User: The target is phosphopantetheine adenylyltransferase from Acidovorax ebreus: MAHVLAVYPGTFDPITLGHEDLVRRAARLFDRVIVAVAIAHHKKTLFSLDERMEMARQALADCPQVQVESFEGLVTEFTAARGGTAMVRGLRSGTDFDYEFQLAGMNRALVPGVETVFLTPASQYQFISSTLVREIGTLGGDVAQFVSPGVHERLLHKLGRTAAA

The starting antibody Fv, with its heavy and light variable domains, is: VH: EVQLVQSGAEVKKPGESLKISCKGSGYDFTRYIIGWVRQMPGKGLEWMGDILPKASFITYSEKFKVQVTISADKSISTAYLQWSSLKASDTAMYYCARTPPPKLRSDTEYDEYWGQGTLVTVSS VL: DIVMTQTPLSLSVTPGQPASISCRSSQSLEDYYEETNLHWYLQKPGQSPQLLIYKVSNRASGVPDRFSGSGSGTDFTLKISRVEAEDVGVYYCSQHTGDLTTFGQGTKVEIK

Computed backbone of the complex, before any changes:
């Protein structure tokens, strides 16, 4: 019996409730899901790779089908190297679709054994991104509704803020 | 070391066909994009289109999609730009460039390499 | 297509003085993964274009630290802290969103 392994790639700086929603949806469709955290050598990140991986593991600790790994290079090759056949991508808007549709075609050409699967987030998560979380948090805004409690605590610490009593 | 070597300068008349080449070496030719860029005399850079040779996946700029044909021969690591009927307005410098595959790459060094250019002159 | 607009189109600079070039896109260049494939090139006289800055702010190999890039969304800037004679040429910004690429009009930098 073939086990279907899917990969969900991203920077996750930090992982948000929107990301968690998509991973949980993928876990209902696939036997295993790897949350693949980008090493991001050429992108300035708020959190280190180890921090981003720890936050992802903590946020999804209740999902036994989920494992967290780091990657560099082409995501399609990473997926194939693990025996995976699916890459999961989220879609938030029509602009995302046009971009992601073109990428799916290119990725299939690079690695024919790996397909791209698109999922949409629940409506309450459609506007959440790590960029928005970092921007609001840096300006002193409340981001507790966008991230899990553990992520929220780490975010406040990184930004030099104290948790509200 | 990655190199892109383009075919030599061409002098042509309107109505003639032409195929110019870009030979890549020092890397896995089939896994990287070769793009074509036009530069008309005294003008800026214009992206014409590109190809991923592994599957002959070709993307054209809307402006150029009916004017040129992009192709590749994987067996000799060579990409091509081709006109069936040249016009005087095709007089330009043509560059090939190798870029990494599109996004969904993480954290590899972003390297981009350019050929030396092929001057095409079309005059009556 | 995404339109890339550079200002100024021409710049004459005294050696040792700073220079700044602006690039504006017709729509946000940040994609779903929060990456921005906005690059800067220099084309020296008689040469092929060469990559200076990739992904907004990363210097390509061998590019001196007097070159820096910044920006987000639709507004991007290339700065040269002290212009040298070897910096003469035409500077282009470009965007590489998806499988489509567009260039700015170019900015010619000369030494006065």
């Amino acid at each position: 019996m073939a086990h279907v392994l899917a990969v969900y790639p991203g920077t996750f700086d930090p992982i948000t409730l929107g990301h968690e929603d998509l991973v949980r949806r993928a876990a209902r469709l696939f036997d295993r899901v790897i949350v693949a955290v980008a090493i991001a050598h050429h992108k300035k990140t708020l959190f280190s790779l180890d921090e981003r991986m720890e936050m992802a593991r903590q946020a999804l600790a209740d999902c036994p089908q989920v494992q967290v790994e780091s990657f560099e290079g082409l995501v399609t090759e990473f997926t194939a190297a693990r025996g995976g056949t699916a890459m999961v991508r989220g879609l938030r808007s029509g602009t995302d679709f046009d971009y992601e549709f073109q990428l799916a075609g290119m990725n299939r050409a690079l690695v024919p054994g790996v397909e791209t699967v698109f999922l949409t987030p629940a409506s309450q998560y459609q506007f959440i991104s790590s960029t928005l979380v970092r921007e609001i948090g840096t300006l002193g805004g409340d981001v507790a509704q966008f991230v899990s409690p553990g992520v929220h605590e780490r975010l406040l610490h990184k930004l030099g803020r104290t948790a509200a009593a | 070391e990655v190199q892109l070597v383009q075919s030599g300068a061409e002098v042509k008349k309107p109505g003639e066909s032409l195929k110019i080449s870009c030979k890549g070496s020092g890397y896995d030719f089939t896994r990287y994009i070769i793009g074509w860029v036009r530069q008309m005399p005294g003008k800026g850079l214009e992206w014409m289109g590109d190809i991923l040779p592994k599957a002959s996946f070709i993307t054209y700029s809307e402006k150029f999609k009916v004017q040129v044909t992009i192709s590749a021969d994987k067996s000799i690591s060579t990409a091509y730009l081709q006109w069936s009927s040249l016009k005087a307005s095709d007089t330009a410098m043509y560059y090939c460039a190798r870029t990494p595959p599109p996004k969904l790459r993480s954290d590899t060094e972003y390297d981009e390499y350019w050929g030396q250019g092929t001057l095409v002159t079309v005059s009556s | 297509d995404i339109v890339m607009t550079q200002t100024p189109l021409s710049l004459s600079v005294t050696p040792g003085q700073p220079a700044s070039i602006s690039c504006r896109s017709s729509q946000s260049l940040e994609d779903y993964y929060e990456e921005t494939n906005l690059h800067w090139y220099l084309q020296k006289p008689g040469q092929s274009p060469q990559l200076l800055i990739y992904k907004v702010s990363n210097r390509a190999s061998g590019v001196p630290d007097r070159f820096s890039g910044s920006g987000s969304g639709t507004d991007f800037t290339l700065k040269i802290s002290r212009v040298e004679a070897e910096d003469v040429g035409v500077y282009y910004c470009s965007q590489h969103t998806g499988d489509l690429t567009t260039f700015g009009q170019g900015t010619k930098v000369e030494i006065k």

Where does the antibody sit?

Expert: It covers a site made of helices, loops and strands. Heavy CDR-H1 and CDR-H2 rest on a largely nonpolar helical patch around target Met106, Ala109 and Leu110. CDR-H3 reaches target Phe71, Leu74 and the loop around His41, while light CDR-L1 meets a more polar region that includes target Arg89, Tyr99 and Thr131. Numbering is sequential along each chain. All structures and binding effects here are computed predictions, not measurements.

User: What does light Y32S do?

Expert: It ranks far better and becomes the parent sequence, on which the next mutation is made. In CDR-L1, Tyr32 lies against target Arg89, Gly90, Arg92 and Asp96. Serine trades that packing for a backbone hydrogen bond to Arg89 and a hydrogen bond to target Glu100. This charged spot probably accommodates a small hydroxyl side chain more easily than a bulky ring.

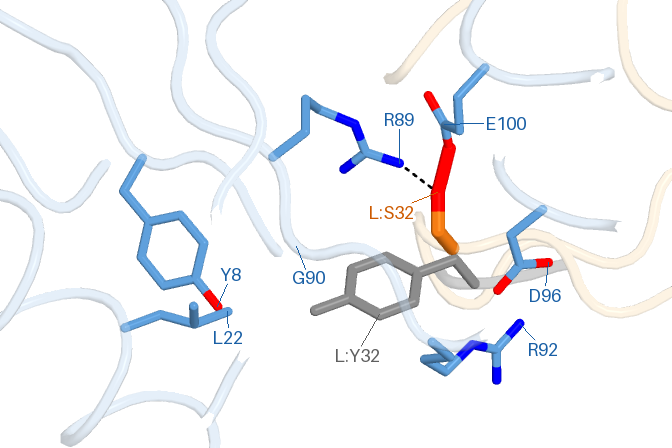
Light Y32S near target Arg89, Asp96 and Glu100, with the old side chain gray, the new one orange and target residues blue. Throughout, dashed lines are the polar contacts of just the one model drawn; some don't hold up in repeat predictions, and the text doesn't count them.

User: How about heavy I33D?

Expert: Predicted binding is weaker, so the parent sequence stays. Ile33 in CDR-H1 packs against target Met106, which aspartate hardly reaches. Heavy Lys54 and Asp107 also lose hydrogen bonds, though the light chain gains some contact. A carboxylate is likely a poor partner for the nonpolar methionine.

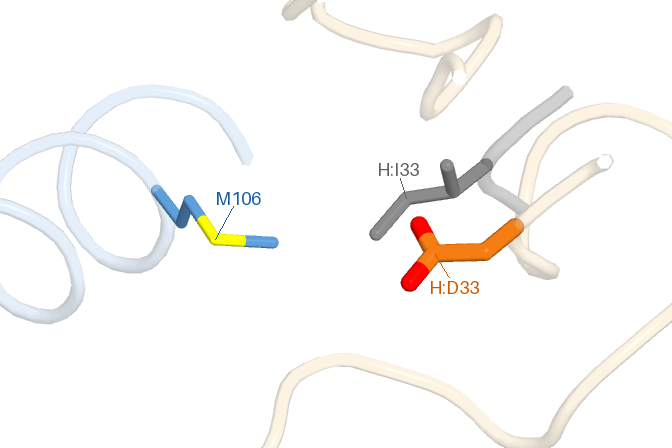
Heavy I33D beside target Met106.

User: And heavy K103T?

Expert: Predicted affinity rises, and the mutation is kept. Lys103 in CDR-H3 only grazes target Leu103, whereas threonine settles against target Met106 and Asn107. The short, branched side chain seems to fit this helix face well enough to outweigh a backbone hydrogen bond lost between heavy Asp107 and target His42.

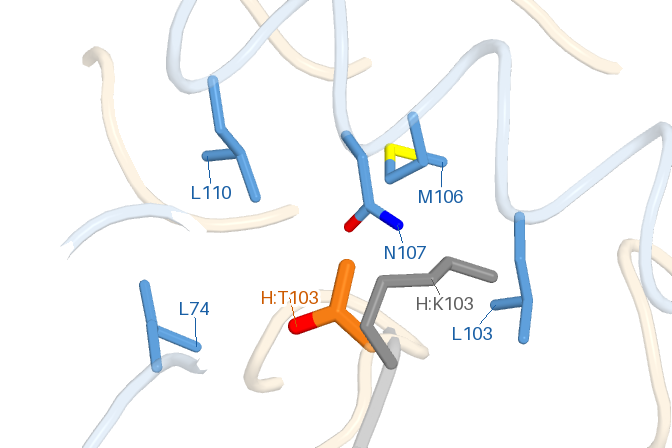
Heavy K103T with target Leu103, Met106 and Asn107.

User: What happens with heavy D107K?

Expert: This step ranks worse and is dropped. In the parent sequence, this CDR-H3 aspartate has only faint contact with target His41, His42 and Gly73. Lysine just brushes His41, and heavy Lys54 loses its packing against target Leu110. The charge reversal may matter, but such sparse contacts give no clear explanation.

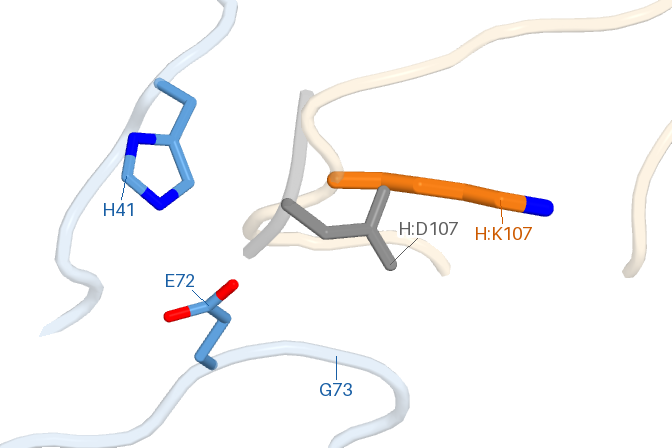
Heavy D107K near target His41, Glu72 and Gly73.

User: What about light D31N together with light D99F?

Expert: The pair ranks about the same, and neither is kept. In CDR-L1, Asn31 loses the aspartate's hydrogen bond and most of its contact with target Tyr99. In CDR-L3, Phe99 replaces a backbone hydrogen bond to target Gln102 with packing across target Tyr99, Gln102, Leu103 and Met106, while heavy Ile33 comes away from Met106. Gains and losses may cancel, but this step cannot separate them.

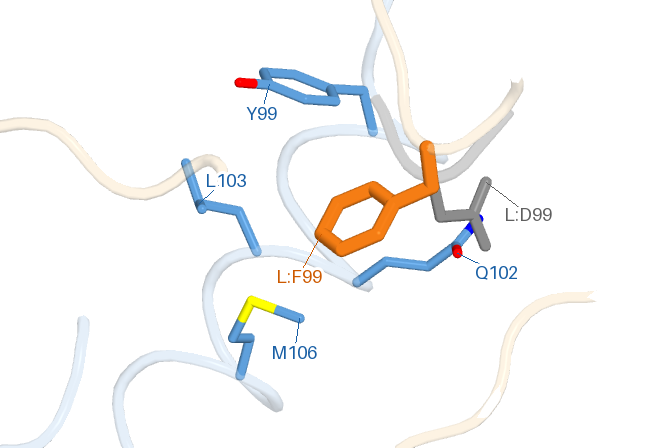
Light D99F with target Tyr99, Gln102, Leu103 and Met106.

User: And heavy R31N with light Y33I?

Expert: Predicted affinity is essentially unchanged, so the parent sequence stands. Heavy Asn31 gives up the arginine's salt bridge to target Glu77. Light Ile33 loses the tyrosine's hydrogen bond and packing with target Arg89, instead touching target Pro9 and Gly10 and making a backbone hydrogen bond to Thr11. Several heavy-chain contacts also rearrange, apparently for an even trade.

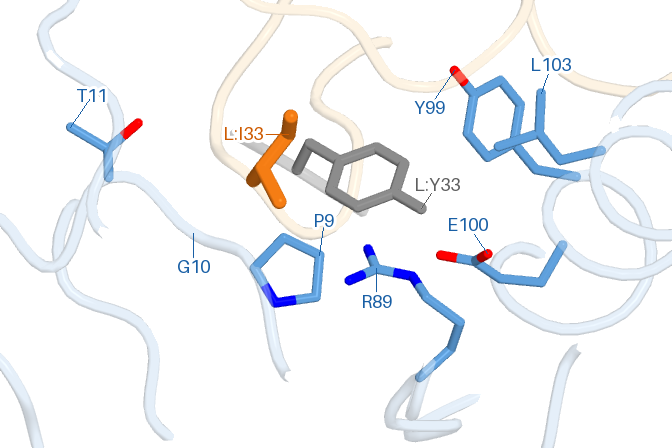
Light Y33I among target Pro9, Gly10, Thr11 and Arg89.

User: How does heavy F57Y fare?

Expert: It ranks level with the parent sequence and is not adopted. Either ring at this CDR-H2 position lies on target Gly105 and Met106. Tyrosine adds a hydrogen bond to the backbone of target Gln102, which may only repay the cost of taking its hydroxyl out of water.

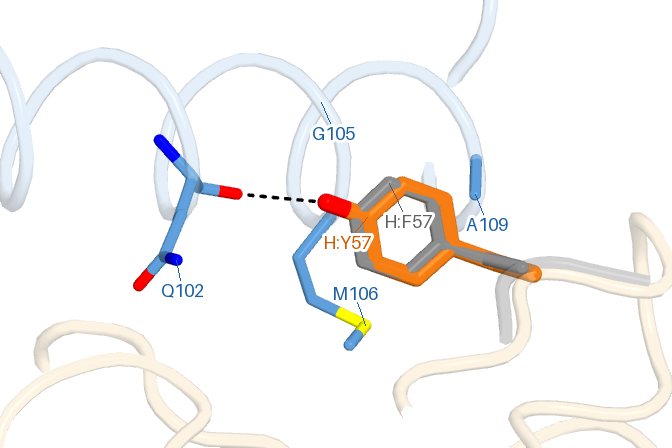
Heavy F57Y beside target Gln102, Gly105 and Met106.

User: What does heavy T108S do?

Expert: Predicted binding holds steady, and threonine stays. Both side chains rest against target His41 from CDR-H3, suggesting that threonine's extra methyl group contributes little.

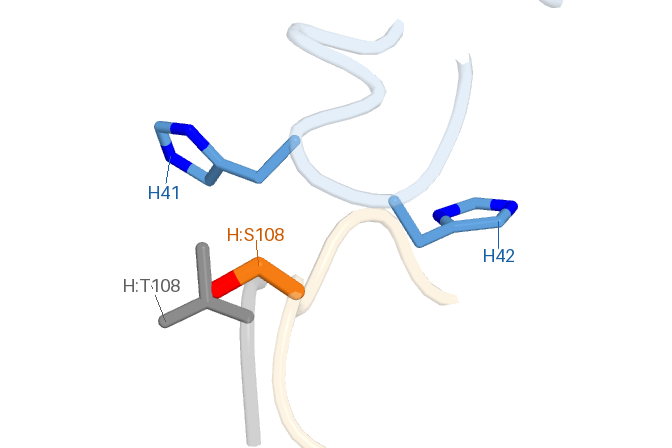
Heavy T108S near target His41 and His42.

User: And light Y33R?

Expert: Predicted affinity falls, so tyrosine is retained. Tyr33 hydrogen-bonds to target Arg89 and packs against it, whereas arginine puts a second positive charge close by. Repulsion probably outweighs its new contacts with target Tyr99 and Leu103. Light Glu34 also loses a hydrogen bond to the backbone of target Thr131.

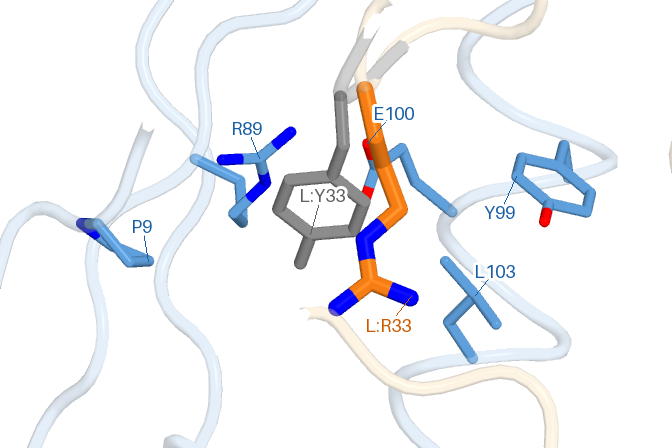
Light Y33R with target Arg89, Tyr99 and Leu103.

User: What about heavy T108E?

Expert: The ranking hardly moves, and the parent sequence stays. Glutamate gives up threonine's contact with target His41 and finds no lasting partner, while light Leu100 picks up contact with target Gln102. Together with the serine result, this suggests a tolerant position.

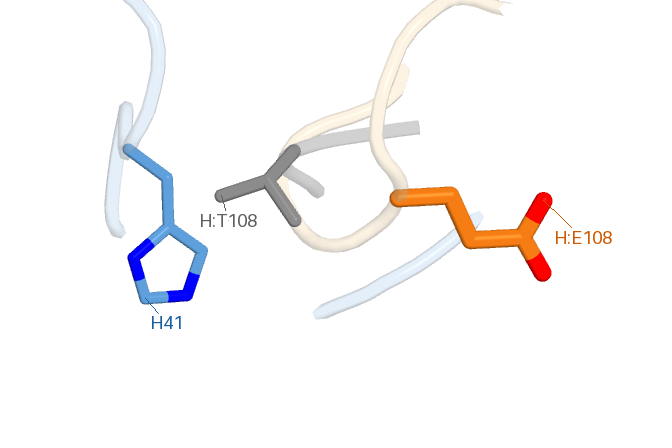
Heavy T108E beside target His41.

User: How does heavy L104F compare?

Expert: It ranks better and joins the parent sequence. Leu104 in CDR-H3 sits among target Pro9, Phe71 and Val75, with a hydrogen bond between its backbone and that of Val75. Phenylalanine preserves all of this and also reaches target Gly10 and Ala38. The larger ring appears to fill a nonpolar pocket more completely.

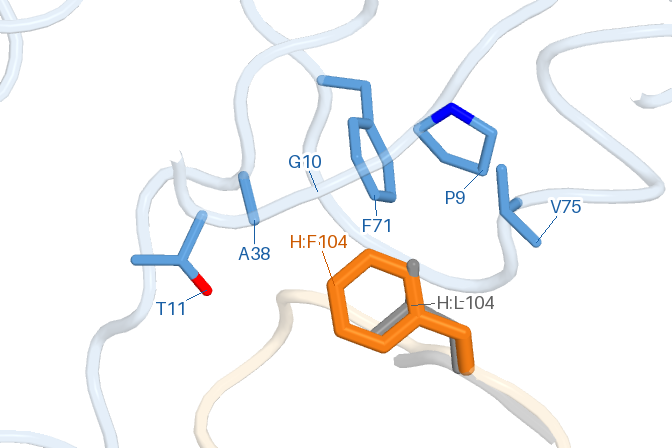
Heavy L104F among target Pro9, Gly10, Ala38, Phe71 and Val75.

User: What happens with light D31V?

Expert: Predicted binding is far weaker, and the mutation is discarded. Valine still touches target Tyr99 but cannot make the aspartate's hydrogen bond. Despite some gains elsewhere, heavy Leu52 and Phe57 lose contact with target Ala109, and heavy Ser106 loses a hydrogen bond to the backbone of target Phe71. Asparagine also lacks the Tyr99 bond, yet shows no net cost alongside light D99F, so polarity or shape may matter beyond that single bond.

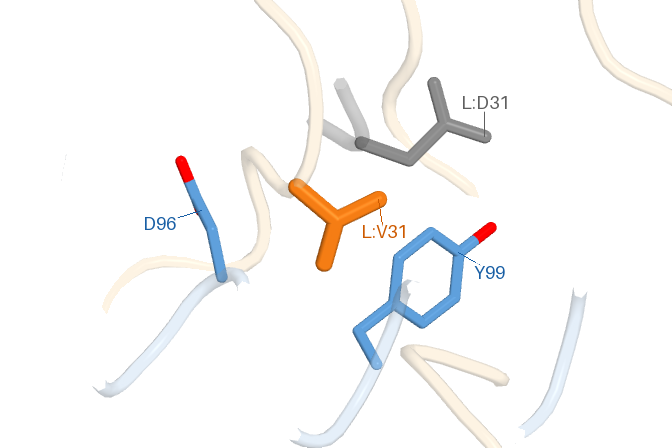
Light D31V near target Asp96 and Tyr99.

User: And heavy P102K with light K55A?

Expert: Predicted affinity rises, and both are carried forward. Heavy Pro102 in CDR-H3 lies against target Leu103 and Met106, and light Lys55 in CDR-L2 against target His42, but their replacements only skim those residues. Light Tyr33 gains packing with Leu103 and light Asp99 with target Gln102, while heavy Ser106 loses its bond to the backbone of target Phe71. These contacts do not readily explain the gain, and neither mutation can be credited alone.

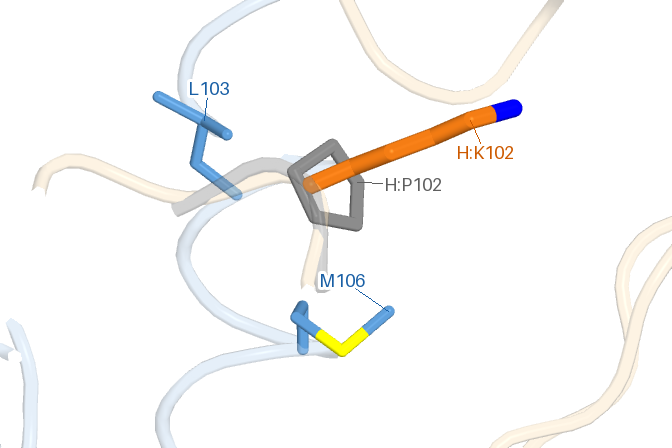
Heavy P102K beside target Leu103 and Met106.

User: What about heavy R31Y plus heavy D107Y?

Expert: Together they rank worse and are left out. Tyr31 has no stable contact to replace the salt bridge to target Glu77. Tyr107 loses the hydrogen bond that aspartate now makes to the backbone of target Gly73, and only brushes His41 and His42. Heavy Lys54 also loses its bond to the backbone of target Leu110. The missing polar contacts plausibly account for the decline, though each mutation's share is unknown.

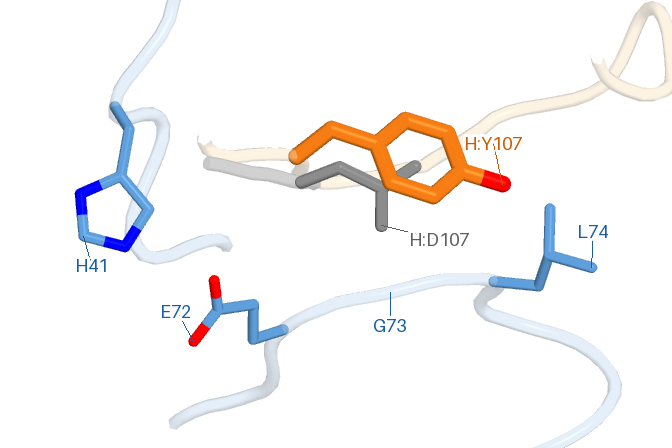
Heavy D107Y near target His41, Glu72 and Gly73.

User: How do heavy R105W and heavy S106Y fare together?

Expert: Predicted affinity falls sharply, so the parent sequence is unchanged. In CDR-H3, Trp105 rests on target Leu74 as arginine does. Tyr106 keeps the backbone pairing with target Gly73 and adds a hydrogen bond to target Thr11, but loses serine's bonds to the backbone of target Ile39 and Ala40. Nearby, heavy Phe104 comes away from target Ala38, and heavy Asp107 loses its bond to Gly73. Two large rings may crowd a closely fitted loop, although either could be mainly responsible.

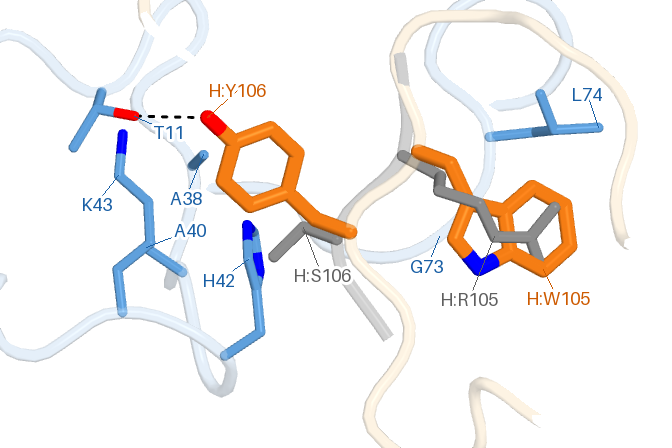
Heavy S106Y and R105W with target Thr11, Ala38, Ala40, Gly73 and Leu74.

User: And light D31Y with light Y33H?

Expert: This step ranks far worse, and neither mutation is kept. Tyr31 lies against target Tyr99 without the aspartate's hydrogen bond. His33 loses the tyrosine's contacts with target Pro9, Arg89 and Leu103 and scarcely reaches target His19. The antibody shifts on the target, gaining some contacts but pulling heavy Leu52 and Phe57 off target Ala109. This suggests that CDR-L1 helps position the whole Fv.

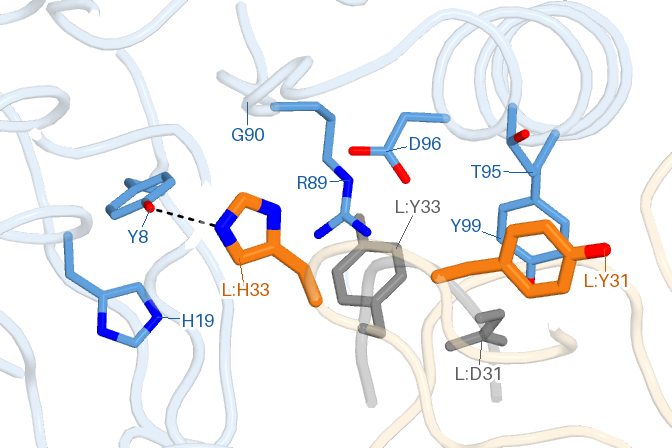
Light Y33H and D31Y with target His19, Arg89, Thr95 and Tyr99.

User: Which design ranks best overall?

Expert: The one carrying light Y32S and K55A with heavy P102K, K103T and L104F. It ranks far better than the start, and its interface is predicted with confidence.

Its sequence is: VH: EVQLVQSGAEVKKPGESLKISCKGSGYDFTRYIIGWVRQMPGKGLEWMGDILPKASFITYSEKFKVQVTISADKSISTAYLQWSSLKASDTAMYYCARTPPKTFRSDTEYDEYWGQGTLVTVSS VL: DIVMTQTPLSLSVTPGQPASISCRSSQSLEDSYEETNLHWYLQKPGQSPQLLIYAVSNRASGVPDRFSGSGSGTDFTLKISRVEAEDVGVYYCSQHTGDLTTFGQGTKVEIK

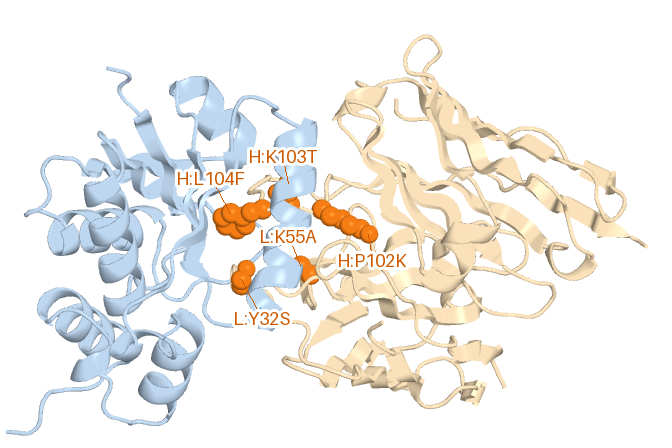
The whole final complex, with the target pale blue, the binder pale orange and side chains that differ from the start as orange spheres.

User: What does this target want from a binder?

Expert: The predictions favor a closely fitted CDR-H3. Heavy Phe104 supplies an aromatic ring for the pocket at target Pro9, Phe71 and Val75. Small hydroxyl residues lie on either side, with heavy Thr103 hydrogen-bonding to target Asn107 and heavy Ser106 to the backbone of target Ile39 and Ala40. Nonpolar heavy Ile33, Leu52 and Phe57 cover the helix around target Met106.

In CDR-L1, they favor polar side chains: a small Ser32 by target Glu100, Asp31 against target Tyr99, and an uncharged residue such as Tyr33 beside target Arg89. Heavy Lys102 and light Ala55 are supported only as a pair. Heavy position 108 tolerates serine or glutamate, and heavy 57 accepts tyrosine.

They disfavor aspartate at heavy 33, positive charge at light 33 or heavy 107, and valine at light 31. The paired aromatic replacements at heavy 31 and 107, heavy 105 and 106, and light 31 and 33 also weaken predicted binding, so added bulk appears useful only where it fills space while preserving the hydrogen bonds around it.